# Substitutions in an antibody Fv modelled against a Coat F domain-containing protein

Target, a Coat F domain-containing protein from Sulfobacillus (possibly one domain of it): MGGPDEFERLVWRYQLALDRFNQADSDHFDQVNQELSQTLDALNQYIIQCKRQLGFPVHSTTHPQVARVS

Starting Fv, with heavy (H:) and light (L:) chains each numbered sequentially: VH: EVQLVESGGGLVKPGGSLRLSCAASGFTFSNVYMHWVRQTPEKRLEWVATIINKGGNTYFPDSVKGRFTISRDNAKNSLYLQMNSLRAEDTAVYYCARKDSSSDYSSTDALDVWGQGTTVTVSS VL: DIVMTQTPLSLSVTPGQPASISCKSSQRLQRSKGAAYLNWYLQKPGQSPQLLIYYVKFRDSGVPDRFSGSGSGTDFTLKISRVEAEDVGVYYCMQQNYSPLTFGGGTKVEIK

Predicted structure:
């Protein structure tokens, strides 16, 4: 489950969430922002897992809340 | 075993009403969005309704908006479609389907589990 | 509304031969970098639809690797590298990019 196809899938999921975030009206902004943050968290957890499997140091990884850019 | 079972279909006259049910089992029902999709006699698939996991937001195409309502009872693992002012063009097999919209890293965002369907016939 | 047009309407295939199904959308489904909410379903005789492919090209769990999806923009393709008897049924593409959610008209695949 942690192969290159999984990384690409998580990237595509993030890209799709970003598209929804950029198209959201003000009524749905909090919902789509939360969805985008979830996809970033998934990418970060994948990266942390890869670092641990390769023996690299793992720092506390946090993702910023994504703010809408107009 | 993940399972969705529809019921409540039948024969109804134009202008009538019918309520469909969908019983869910084998997964955490309250974590997923639920949908109704219908299949016409011509085998075309048409999306009919969506309800979010907590039940607050609902969505419909213009063809059924104002006539159909969707609801869920998460305590009973049940999904409902109330169909009013039925028309001949509403004749179809109605499926309930789940969309995994959780933050689970394996989420597909697709309608991945469908029930067997229940038949609604609207005929004078 | 986004119209999803599938071709061919039906396809008769010798077992073990490849099959290819086209799905074209009336509007671009792709807003960024190749990703799109474009799914493929198979409805076997007497059964409900089952998910095969999501996000254009990713196979659902348990789907054999002889199924592959591709495409971008308005043009999408499902390929079956070697058709088997269990692959018989009607294939549908579906877009979830824009409301209302819409399906293609279906492609019937048969064994000859």
């Amino acid at each position: 489950m942690g192969g290159p196809d999984e990384f690409e899938r998580l990237v595509w999921r993030y890209q799709l969430a970003l598209d929804r975030f950029n198209q959201a009206d003000s009524d749905h902004f909090d919902q789509v922002n939360q969805e985008l943050s979830q996809t970033l968290d998934a990418l970060n957890q994948y990266i942390i897992q890869c670092k641990r499997q390769l023996g690299f140091p793992v720092h506390s990884t946090t993702h910023p809340q994504v703010a809408r850019v107009s | 075993e993940v399972q969705l079972v529809e019921s409540g279909g039948g024969l109804v006259k134009p202008g009538g009403s019918l309520r469909l049910s969908c019983a869910a089992s084998g997964f955490t029902f309250s974590n997923v969005y639920m949908h109704w999709v219908r299949q016409t006699p011509e085998k075309r698939l048409e999306w009919v309704a969506t309800i979010i996991n907590k039940g607050g937001n609902t969505y419909f195409p213009d063809s059924v908006k104002g006539r159909f309502t969707i609801s869920r009872d998460n305590a009973k693992n049940s999904l409902y479609l109330q169909m009013n002012s039925l028309r001949a063009e509403d004749t179809a097999v109605y499926y309930c389907a789940r969309k995994d919209s959780s933050s689970d890293y394996s989420s597909t965002d697709a309608l991945d589990v469908w029930g067997q369907g229940t038949t609604v016939t609207v005929s004078s | 509304d986004i119209v999803m047009t599938q071709t061919p309407l039906s396809l008769s295939v010798t077992p073990g031969q490849p099959a290819s199904i086209s799905c074209k959308s009336s509007q671009r489904l792709q807003r960024s970098k190749g990703a799109a909410y474009l799914n493929w379903y198979l409805q076997k005789p007497g059964q409900s639809p089952q998910l095969l492919i999501y996000y254009v090209k990713f196979r659902d769990s348990g789907v054999p690797d002889r199924f592959s999806g591709s495409g971008s923009g308005t043009d999408f393709t499902l390929k079956i590298s070697r058709v088997e008897a269990e692959d018989v049924g009607v294939y549908y593409c579906m877009q979830q990019n824009y409301s209302p959610l819409t399906f293609g008209g279906g492609t019937k695949v048969e064994i000859k």

All structures and binding effects reported here were predicted by computation, and none was measured.

## Step 1. H:A110T and L:A36S

From the prediction, it seemed that H:A110T with L:A36S left affinity for the target lower. H:Ala110 in CDR-H3 had made no steady contact, and L:Ala36 in CDR-L1 had only grazed target Leu16. The variant could not be placed reliably on the target. Both substitutions added a hydroxyl group and some bulk, but the sparse original contacts did not explain the loss. The starting design remained the running best.

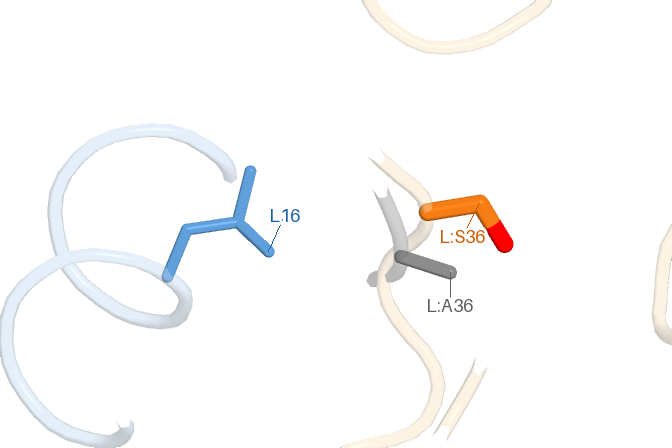
L:A36S near target Leu16, with the old side chain in gray, the new one in orange and the target in blue. Dashes in these pictures mark polar contacts in a single prediction; the description keeps to bonds found in a majority of the models.

## Step 2. L:R31N and L:A35N

Within the binder, the L:R31N and L:A35N changes decreased predicted affinity. In CDR-L1, L:Arg31 had rested against target Gln23, and L:Ala35 against target Trp12 and Leu16. No dependable bound structure emerged for the variant. A short polar amide may have suited the hydrophobic surface at L:35 poorly, although the two effects could not be separated. The pair was discarded.

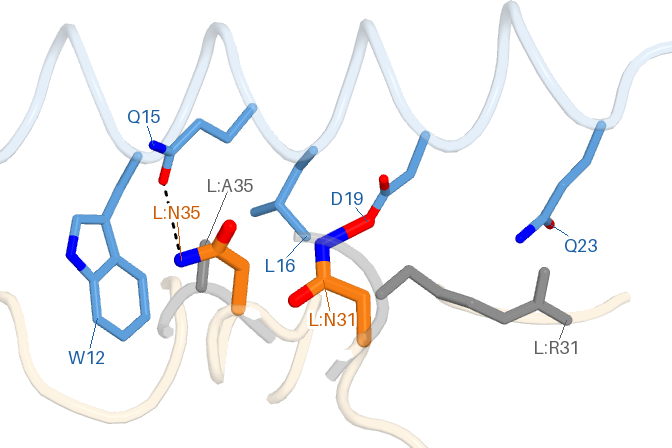
L:A35N and L:R31N with target Trp12, Gln15, Leu16, Asp19 and Gln23.

## Step 3. H:S102G and L:Y37R

In silico, H:S102G with L:Y37R lowered affinity for the target. H:Ser102 in CDR-H3 had formed a backbone hydrogen bond with target Arg13, while L:Tyr37 in CDR-L1 had lain against target Leu16 and Arg20 and hydrogen-bonded to the latter. The new contacts were uncertain. Glycine could have loosened the heavy-chain loop, or the new positive charge could have been repelled by target Arg20. Neither substitution was kept.

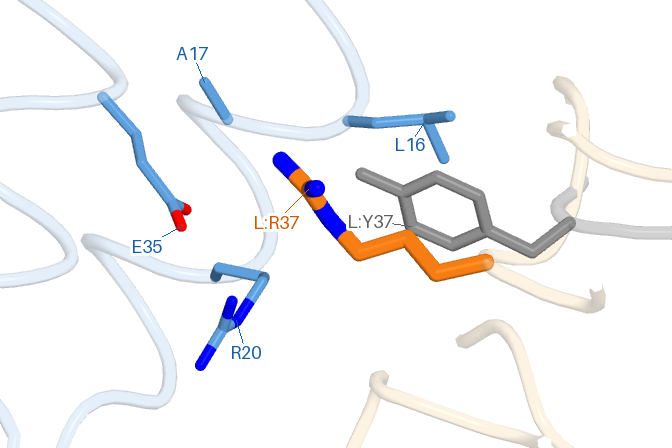
L:Y37R with target Leu16, Ala17, Arg20 and Glu35.

## Step 4. L:K33R

With L:K33R in place, the target was predicted to be engaged about as well as by the running best. L:Lys33 in CDR-L1 had leaned on target Gln15, whereas the arginine kept the positive charge but found no stable partner. That packing therefore appeared to contribute little, and the lysine was retained.

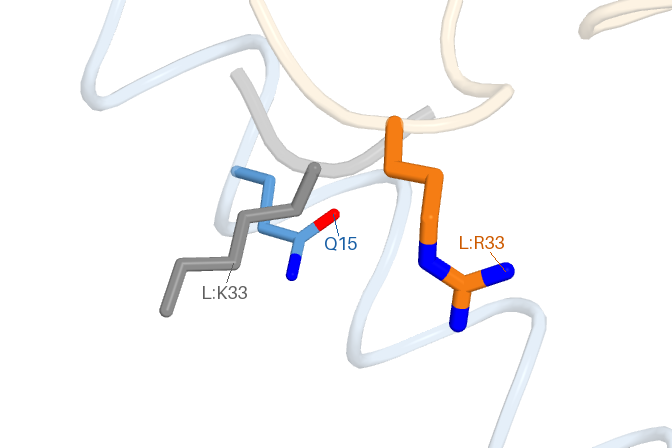
L:K33R beside target Gln15.

## Step 5. H:S107E and L:Y37Q

The H:S107E and L:Y37Q substitutions reduced computed affinity. H:Ser107 in CDR-H3 had made a backbone hydrogen bond with target Arg9, and the L:Tyr37 ring had covered target Leu16 and Arg20. The variant had no well-defined binding mode. This second loss involving L:Tyr37 suggested that flexible polar side chains replaced its ring poorly, though each had come with another substitution. The running best was unchanged.

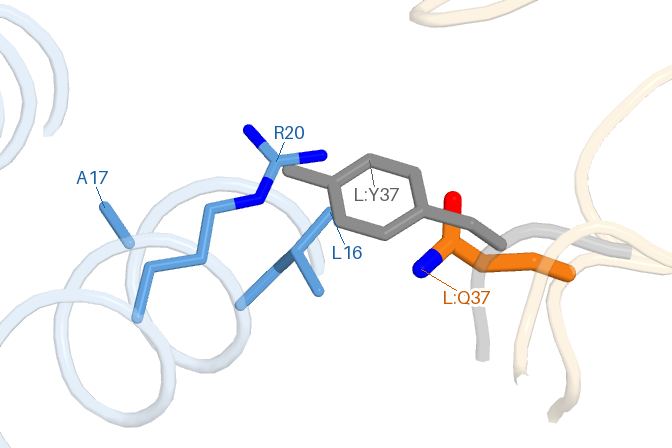
L:Y37Q with target Leu16, Ala17 and Arg20.

## Step 6. L:A35Y

When L:A35Y was modelled, the running best remained the better predicted binder. The methyl group of L:Ala35 had sat against target Trp12 and Leu16, and the tyrosine variant could not be positioned with confidence. Because this substitution was made alone, the loss belonged to this site, where a bulky, rigid ring was probably hard to accommodate. Alanine was kept.

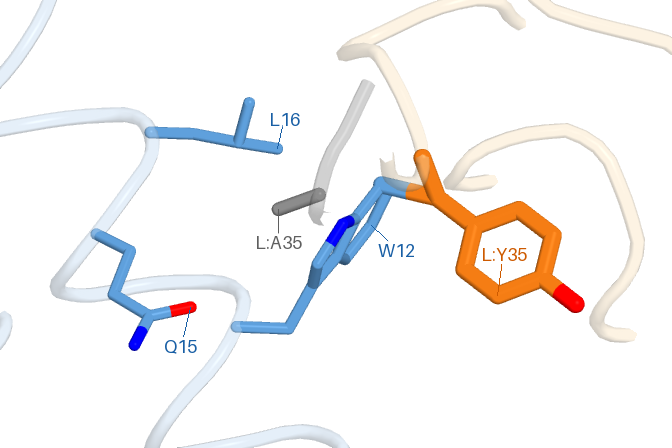
L:A35Y with target Trp12, Gln15 and Leu16.

## Step 7. L:A35P

It appeared that L:A35P left predicted affinity lower. Proline is compact and nonpolar, so it might have replaced the alanine against target Trp12 and Leu16, yet no reliable complex was obtained. Its ring restricts the backbone and removes the amide hydrogen, which may have distorted CDR-L1. The substitution was dropped.

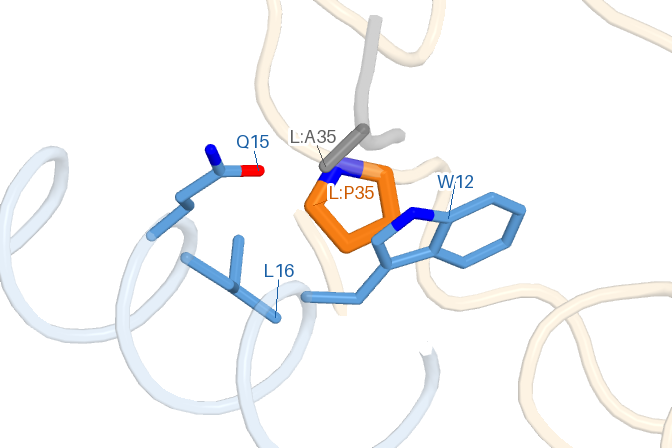
L:A35P with target Trp12, Gln15 and Leu16.

## Step 8. H:Y33N and L:G34F

Within the Fv, the H:Y33N and L:G34F changes decreased modelled affinity. H:Tyr33 in CDR-H1 had hydrogen-bonded to target Gln31, and L:Gly34 in CDR-L1 had just brushed target Trp12. The variant's placement was unresolved. Asparagine may have been too short to preserve the bond, or phenylalanine may have crowded a loop that relied on the flexibility of glycine. Neither was carried forward.

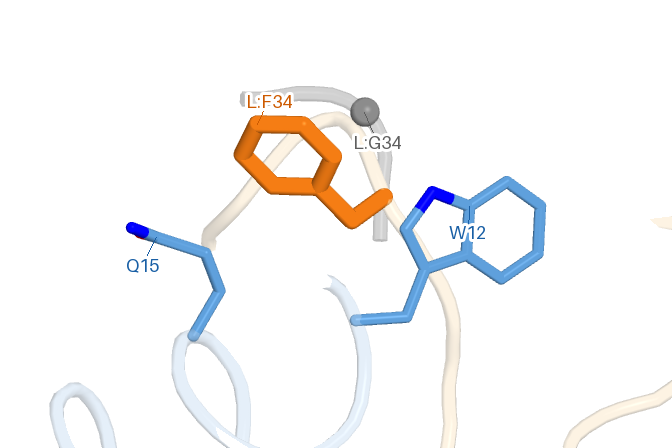
L:G34F with target Trp12 and Gln15.

## Step 9. H:Y105N and L:Y98N

In silico, H:Y105N with L:Y98N did not appreciably alter affinity. In CDR-H3, H:Asn105 kept the backbone hydrogen bond with target Arg9 but gave up the tyrosine's packing against target Ala42 and Gln45. In CDR-L3, L:Asn98 lost only a glancing contact with target Gln23. The backbone at H:105 thus seemed to matter more than its ring. The starting design stayed the running best.

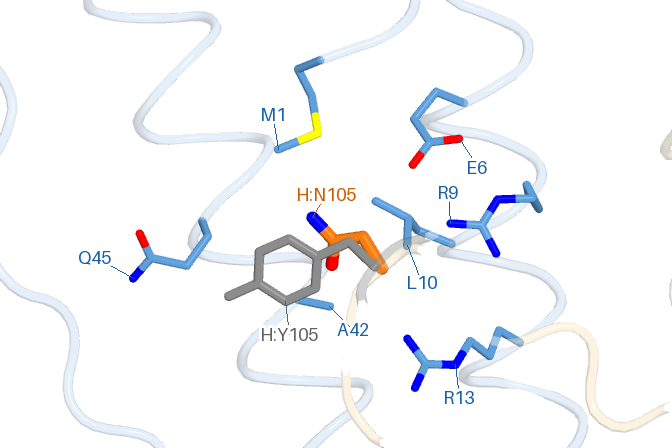
H:Y105N among target residues including Arg9, Ala42 and Gln45.

## Step 10. L:R31T and L:A35S

With L:R31T and L:A35S in place, the target was predicted to be engaged worse than by the running best. The original residues had contacted target Gln23 and the Trp12 and Leu16 patch, respectively, and the new complex was too uncertain to interpret. Serine is scarcely larger than alanine, so any cost at L:35 more likely came from polarity than from crowding. The threonine could also have been responsible, and both were set aside.

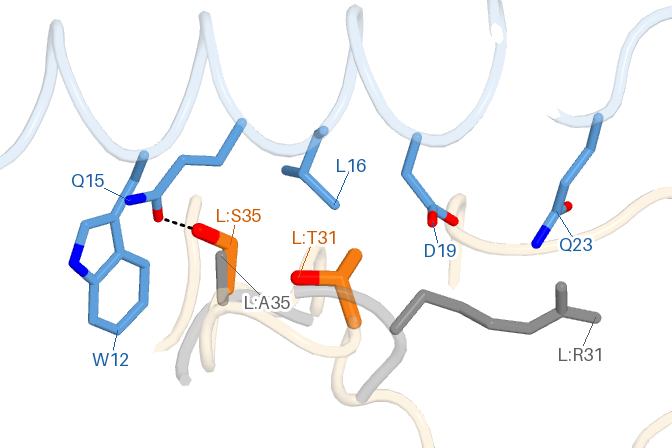
L:A35S and L:R31T with target Trp12, Gln15, Leu16, Asp19 and Gln23.

## Step 11. L:Y55Q

The L:Y55Q substitution reduced predicted affinity. L:Tyr55 in CDR-L2 had spanned target Arg9, Arg13 and Leu16, along one face of a helix. An aromatic ring offers a broad surface to both arginine and leucine side chains, and glutamine probably could not match it, although no trustworthy structure of the variant was available to confirm this. The tyrosine stayed.

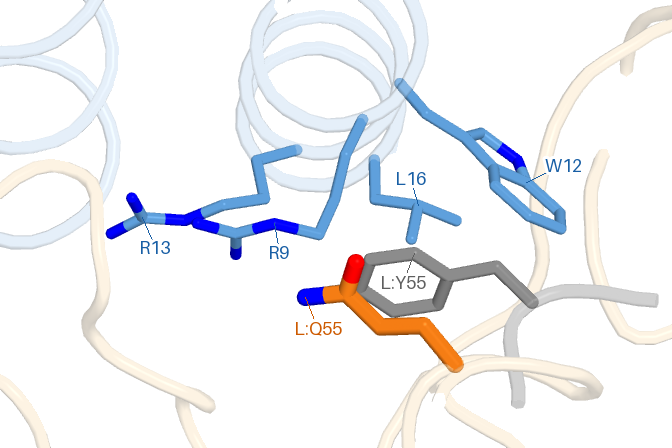
L:Y55Q with target Arg9, Trp12, Arg13 and Leu16.

## Step 12. L:R31N and L:Y54N

When L:R31N and L:Y54N were modelled together, the running best was far outperformed in predicted binding. L:Asn31 exchanged the arginine's packing against target Gln23 for a hydrogen bond to target Asp19. In the framework, L:Tyr54 had pressed against target Arg9, which L:Asn54 now scarcely reached. CDR-H3 also adjusted, as H:Ser101 gained a backbone hydrogen bond with target Arg13 and H:Asp104 lost its own.

The new bond to target Asp19 and the extra room near target Arg9 could both have helped, but this step did not separate them. Since L:R31N had also been present in step 2, its partner substitution evidently mattered. This variant became the running best.

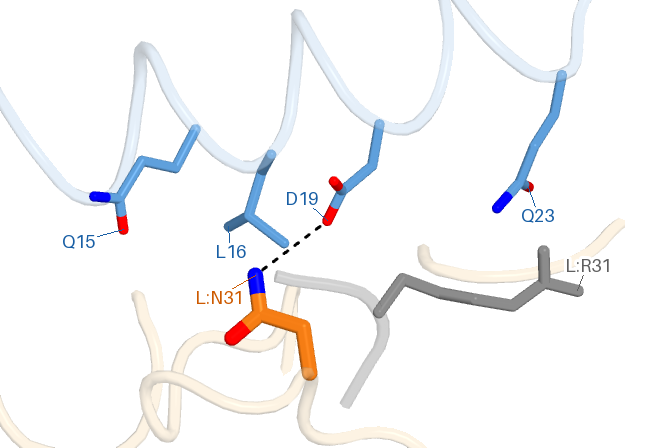
L:R31N with target Gln15, Leu16, Asp19 and Gln23.

## Step 13. H:S107A

It seemed that H:S107A left computed affinity higher. The backbone hydrogen bond with target Arg9 survived removal of the hydroxyl group, and the differences lay elsewhere. H:Tyr33 packed against target Glu35 and recovered the hydrogen bond to target Gln31 seen in the starting design, while H:Tyr59 lost a bond to that residue. H:Ser103 gained a backbone hydrogen bond with target Gln38. Alanine may therefore have acted indirectly, by changing how the heavy-chain loops sat. It was carried forward.

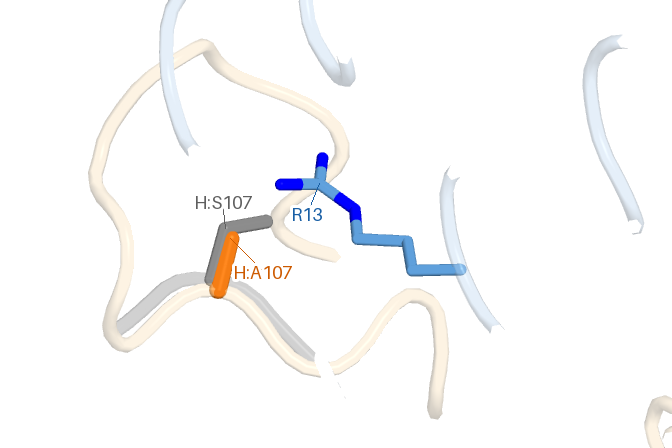
H:S107A near target Arg13.

## Step 14. H:Y105P and L:L101Y

Within the binder, the H:Y105P and L:L101Y changes increased predicted affinity. In the running best, H:Tyr105 had contacted target Leu10, Ala42, Gln45, Tyr46 and Gln49, with a hydrogen bond to the last. Proline kept only the packing against target Gln45, along with the backbone bond to target Arg9, and H:Ser103 gained a backbone bond with target Gln45. Neither leucine nor tyrosine at L:101, in CDR-L3, steadily touched the target.

Proline may have stiffened CDR-H3 in a useful shape, or L:Tyr101 may have supported the loops from within the Fv. Neither could be credited alone, and both entered the running best.

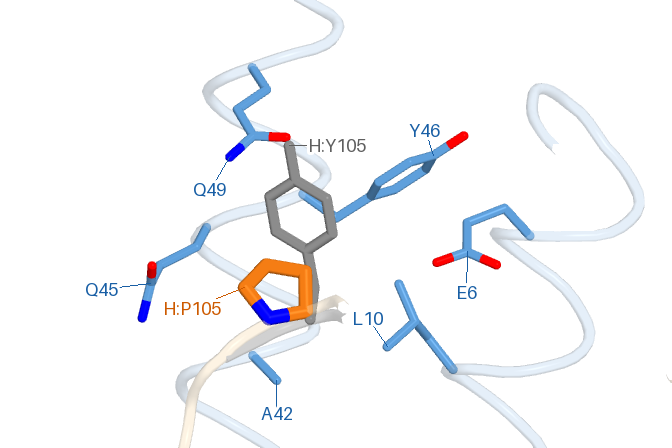
H:Y105P with target Glu6, Leu10, Ala42, Gln45, Tyr46 and Gln49.

## Step 15. H:Y33N and L:A35Q

In silico, H:Y33N with L:A35Q lowered affinity. H:Tyr33 had hydrogen-bonded to target Gln31 and Glu35, whereas the asparagine made no lasting contact. L:Gln35 preserved the packing against target Trp12 and Leu16 and added a hydrogen bond to target Gln15. Elsewhere, H:Asp109 lost its packing and salt bridge with target Arg13, and L:Tyr37 its hydrogen bond to target Arg20. New packing of H:Pro105 against target Tyr46 and L:Lys33 against target Gln15 apparently did not compensate. Removal of H:Tyr33 was the likelier cause, though it was not tested alone, and the pair was rejected.

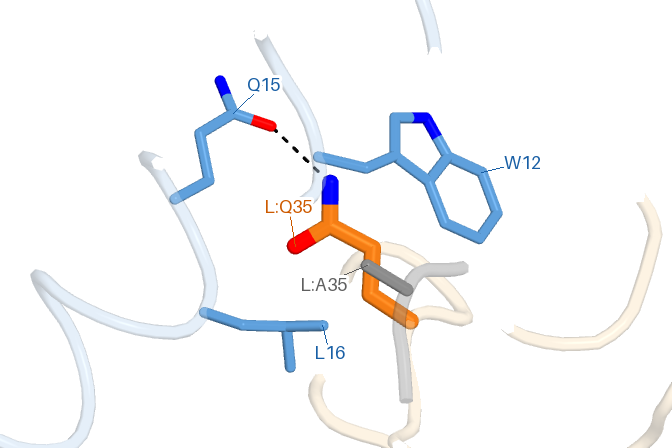
L:A35Q with target Trp12, Gln15 and Leu16.

## Step 16. L:K33R and L:A35Q

With L:K33R and L:A35Q in place, the target was expected to be engaged about as well as by the running best. L:Lys33 had only skimmed target Trp12 and Gln15, whereas arginine packed against and hydrogen-bonded to target Gln15 and formed a salt bridge with target Asp19. L:Gln35 again kept the alanine's packing and bonded to target Gln15.

The added polar contacts may only have repaid the cost of desolvating and ordering long side chains. Glutamine was tolerated at L:35 in this pairing, which further implicated H:Y33N in step 15. The running best was not replaced.

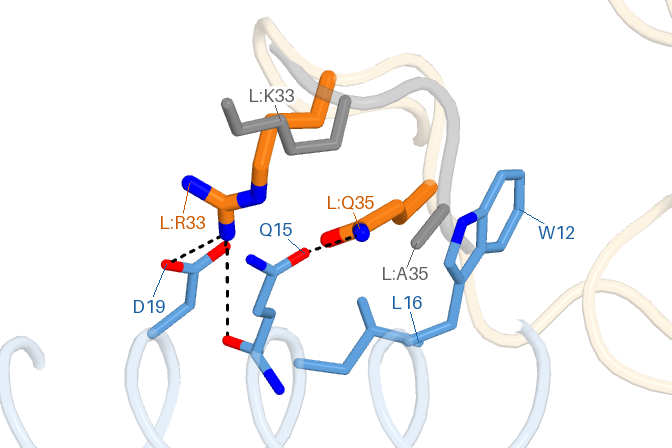
L:A35Q and L:K33R with target Trp12, Gln15, Leu16 and Asp19.

## Step 17. L:N54Y

The L:N54Y substitution reduced predicted affinity. The restored tyrosine again lay against target Arg9, and H:Asp104 regained its backbone bond with target Arg13, but H:Ser103 lost its packing against target Asp41, as did H:Asp109 against target Arg13. This reversal isolated one part of step 12 and showed that asparagine was favored at L:54 in this background, perhaps because the ring hindered the seating of CDR-H3. The asparagine was retained.

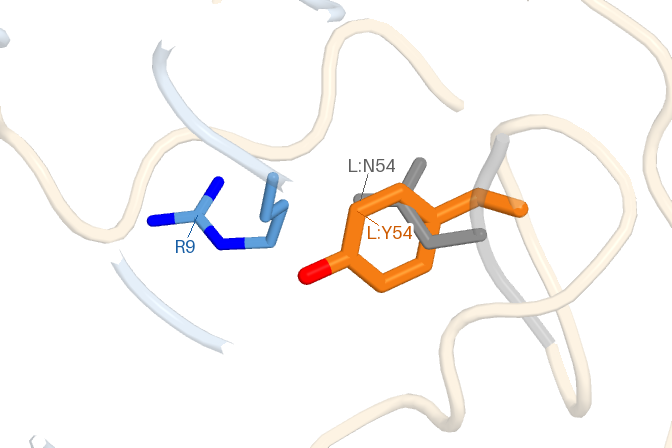
L:N54Y beside target Arg9.

## Final design

The best design overall came from step 14 and had this sequence: VH: EVQLVESGGGLVKPGGSLRLSCAASGFTFSNVYMHWVRQTPEKRLEWVATIINKGGNTYFPDSVKGRFTISRDNAKNSLYLQMNSLRAEDTAVYYCARKDSSSDPSATDALDVWGQGTTVTVSS VL: DIVMTQTPLSLSVTPGQPASISCKSSQRLQNSKGAAYLNWYLQKPGQSPQLLINYVKFRDSGVPDRFSGSGSGTDFTLKISRVEAEDVGVYYCMQQNYSPYTFGGGTKVEIK

It carried H:Y105P, H:S107A, L:R31N, L:Y54N and L:L101Y. Its predicted binding was far better than that of the starting design, and its interface was modelled with moderate confidence.

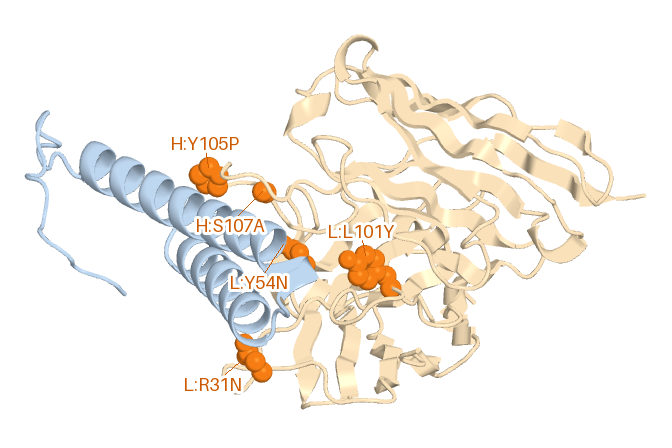
The final complex, with the target in pale blue, the binder in pale orange and the side chains that differ from the start as orange spheres.

## What the predictions favored

On the light chain, the predictions favored aromatic and nonpolar surfaces against the target helix running through Glu8 to Arg20. L:Tyr55 covered target Arg9, Arg13 and Leu16, L:Tyr37 met target Leu16 and Arg20, and L:Ala35 fitted against target Trp12 and Leu16. L:Phe58 and L:Lys57, which were never varied, also packed against target Trp12, and the lysine formed a salt bridge with target Glu8. A short amide was preferred to a ring at L:54, while L:Asn31 bonded to target Asp19, although its own contribution was not isolated.

On the heavy chain, the favored design used H:Tyr33 to reach target Gln31 and Glu35. CDR-H3 worked largely through backbone hydrogen bonds, pairing H:Ser101 and H:Ser102 with target Arg13, H:Ser103 with target Gln45, and the compact H:Pro105 and H:Ala107 with target Arg9. The acidic H:Asp109 complemented target Arg13.

The predictions argued against tyrosine or proline at L:35, glutamine at L:55 and tyrosine at L:54. Less directly, paired substitutions cautioned against short polar residues at L:35 and against replacing H:Tyr33 or L:Tyr37. Added side-chain contacts did not reliably raise predicted affinity, whereas every gain coincided with a new backbone hydrogen bond between CDR-H3 and the target.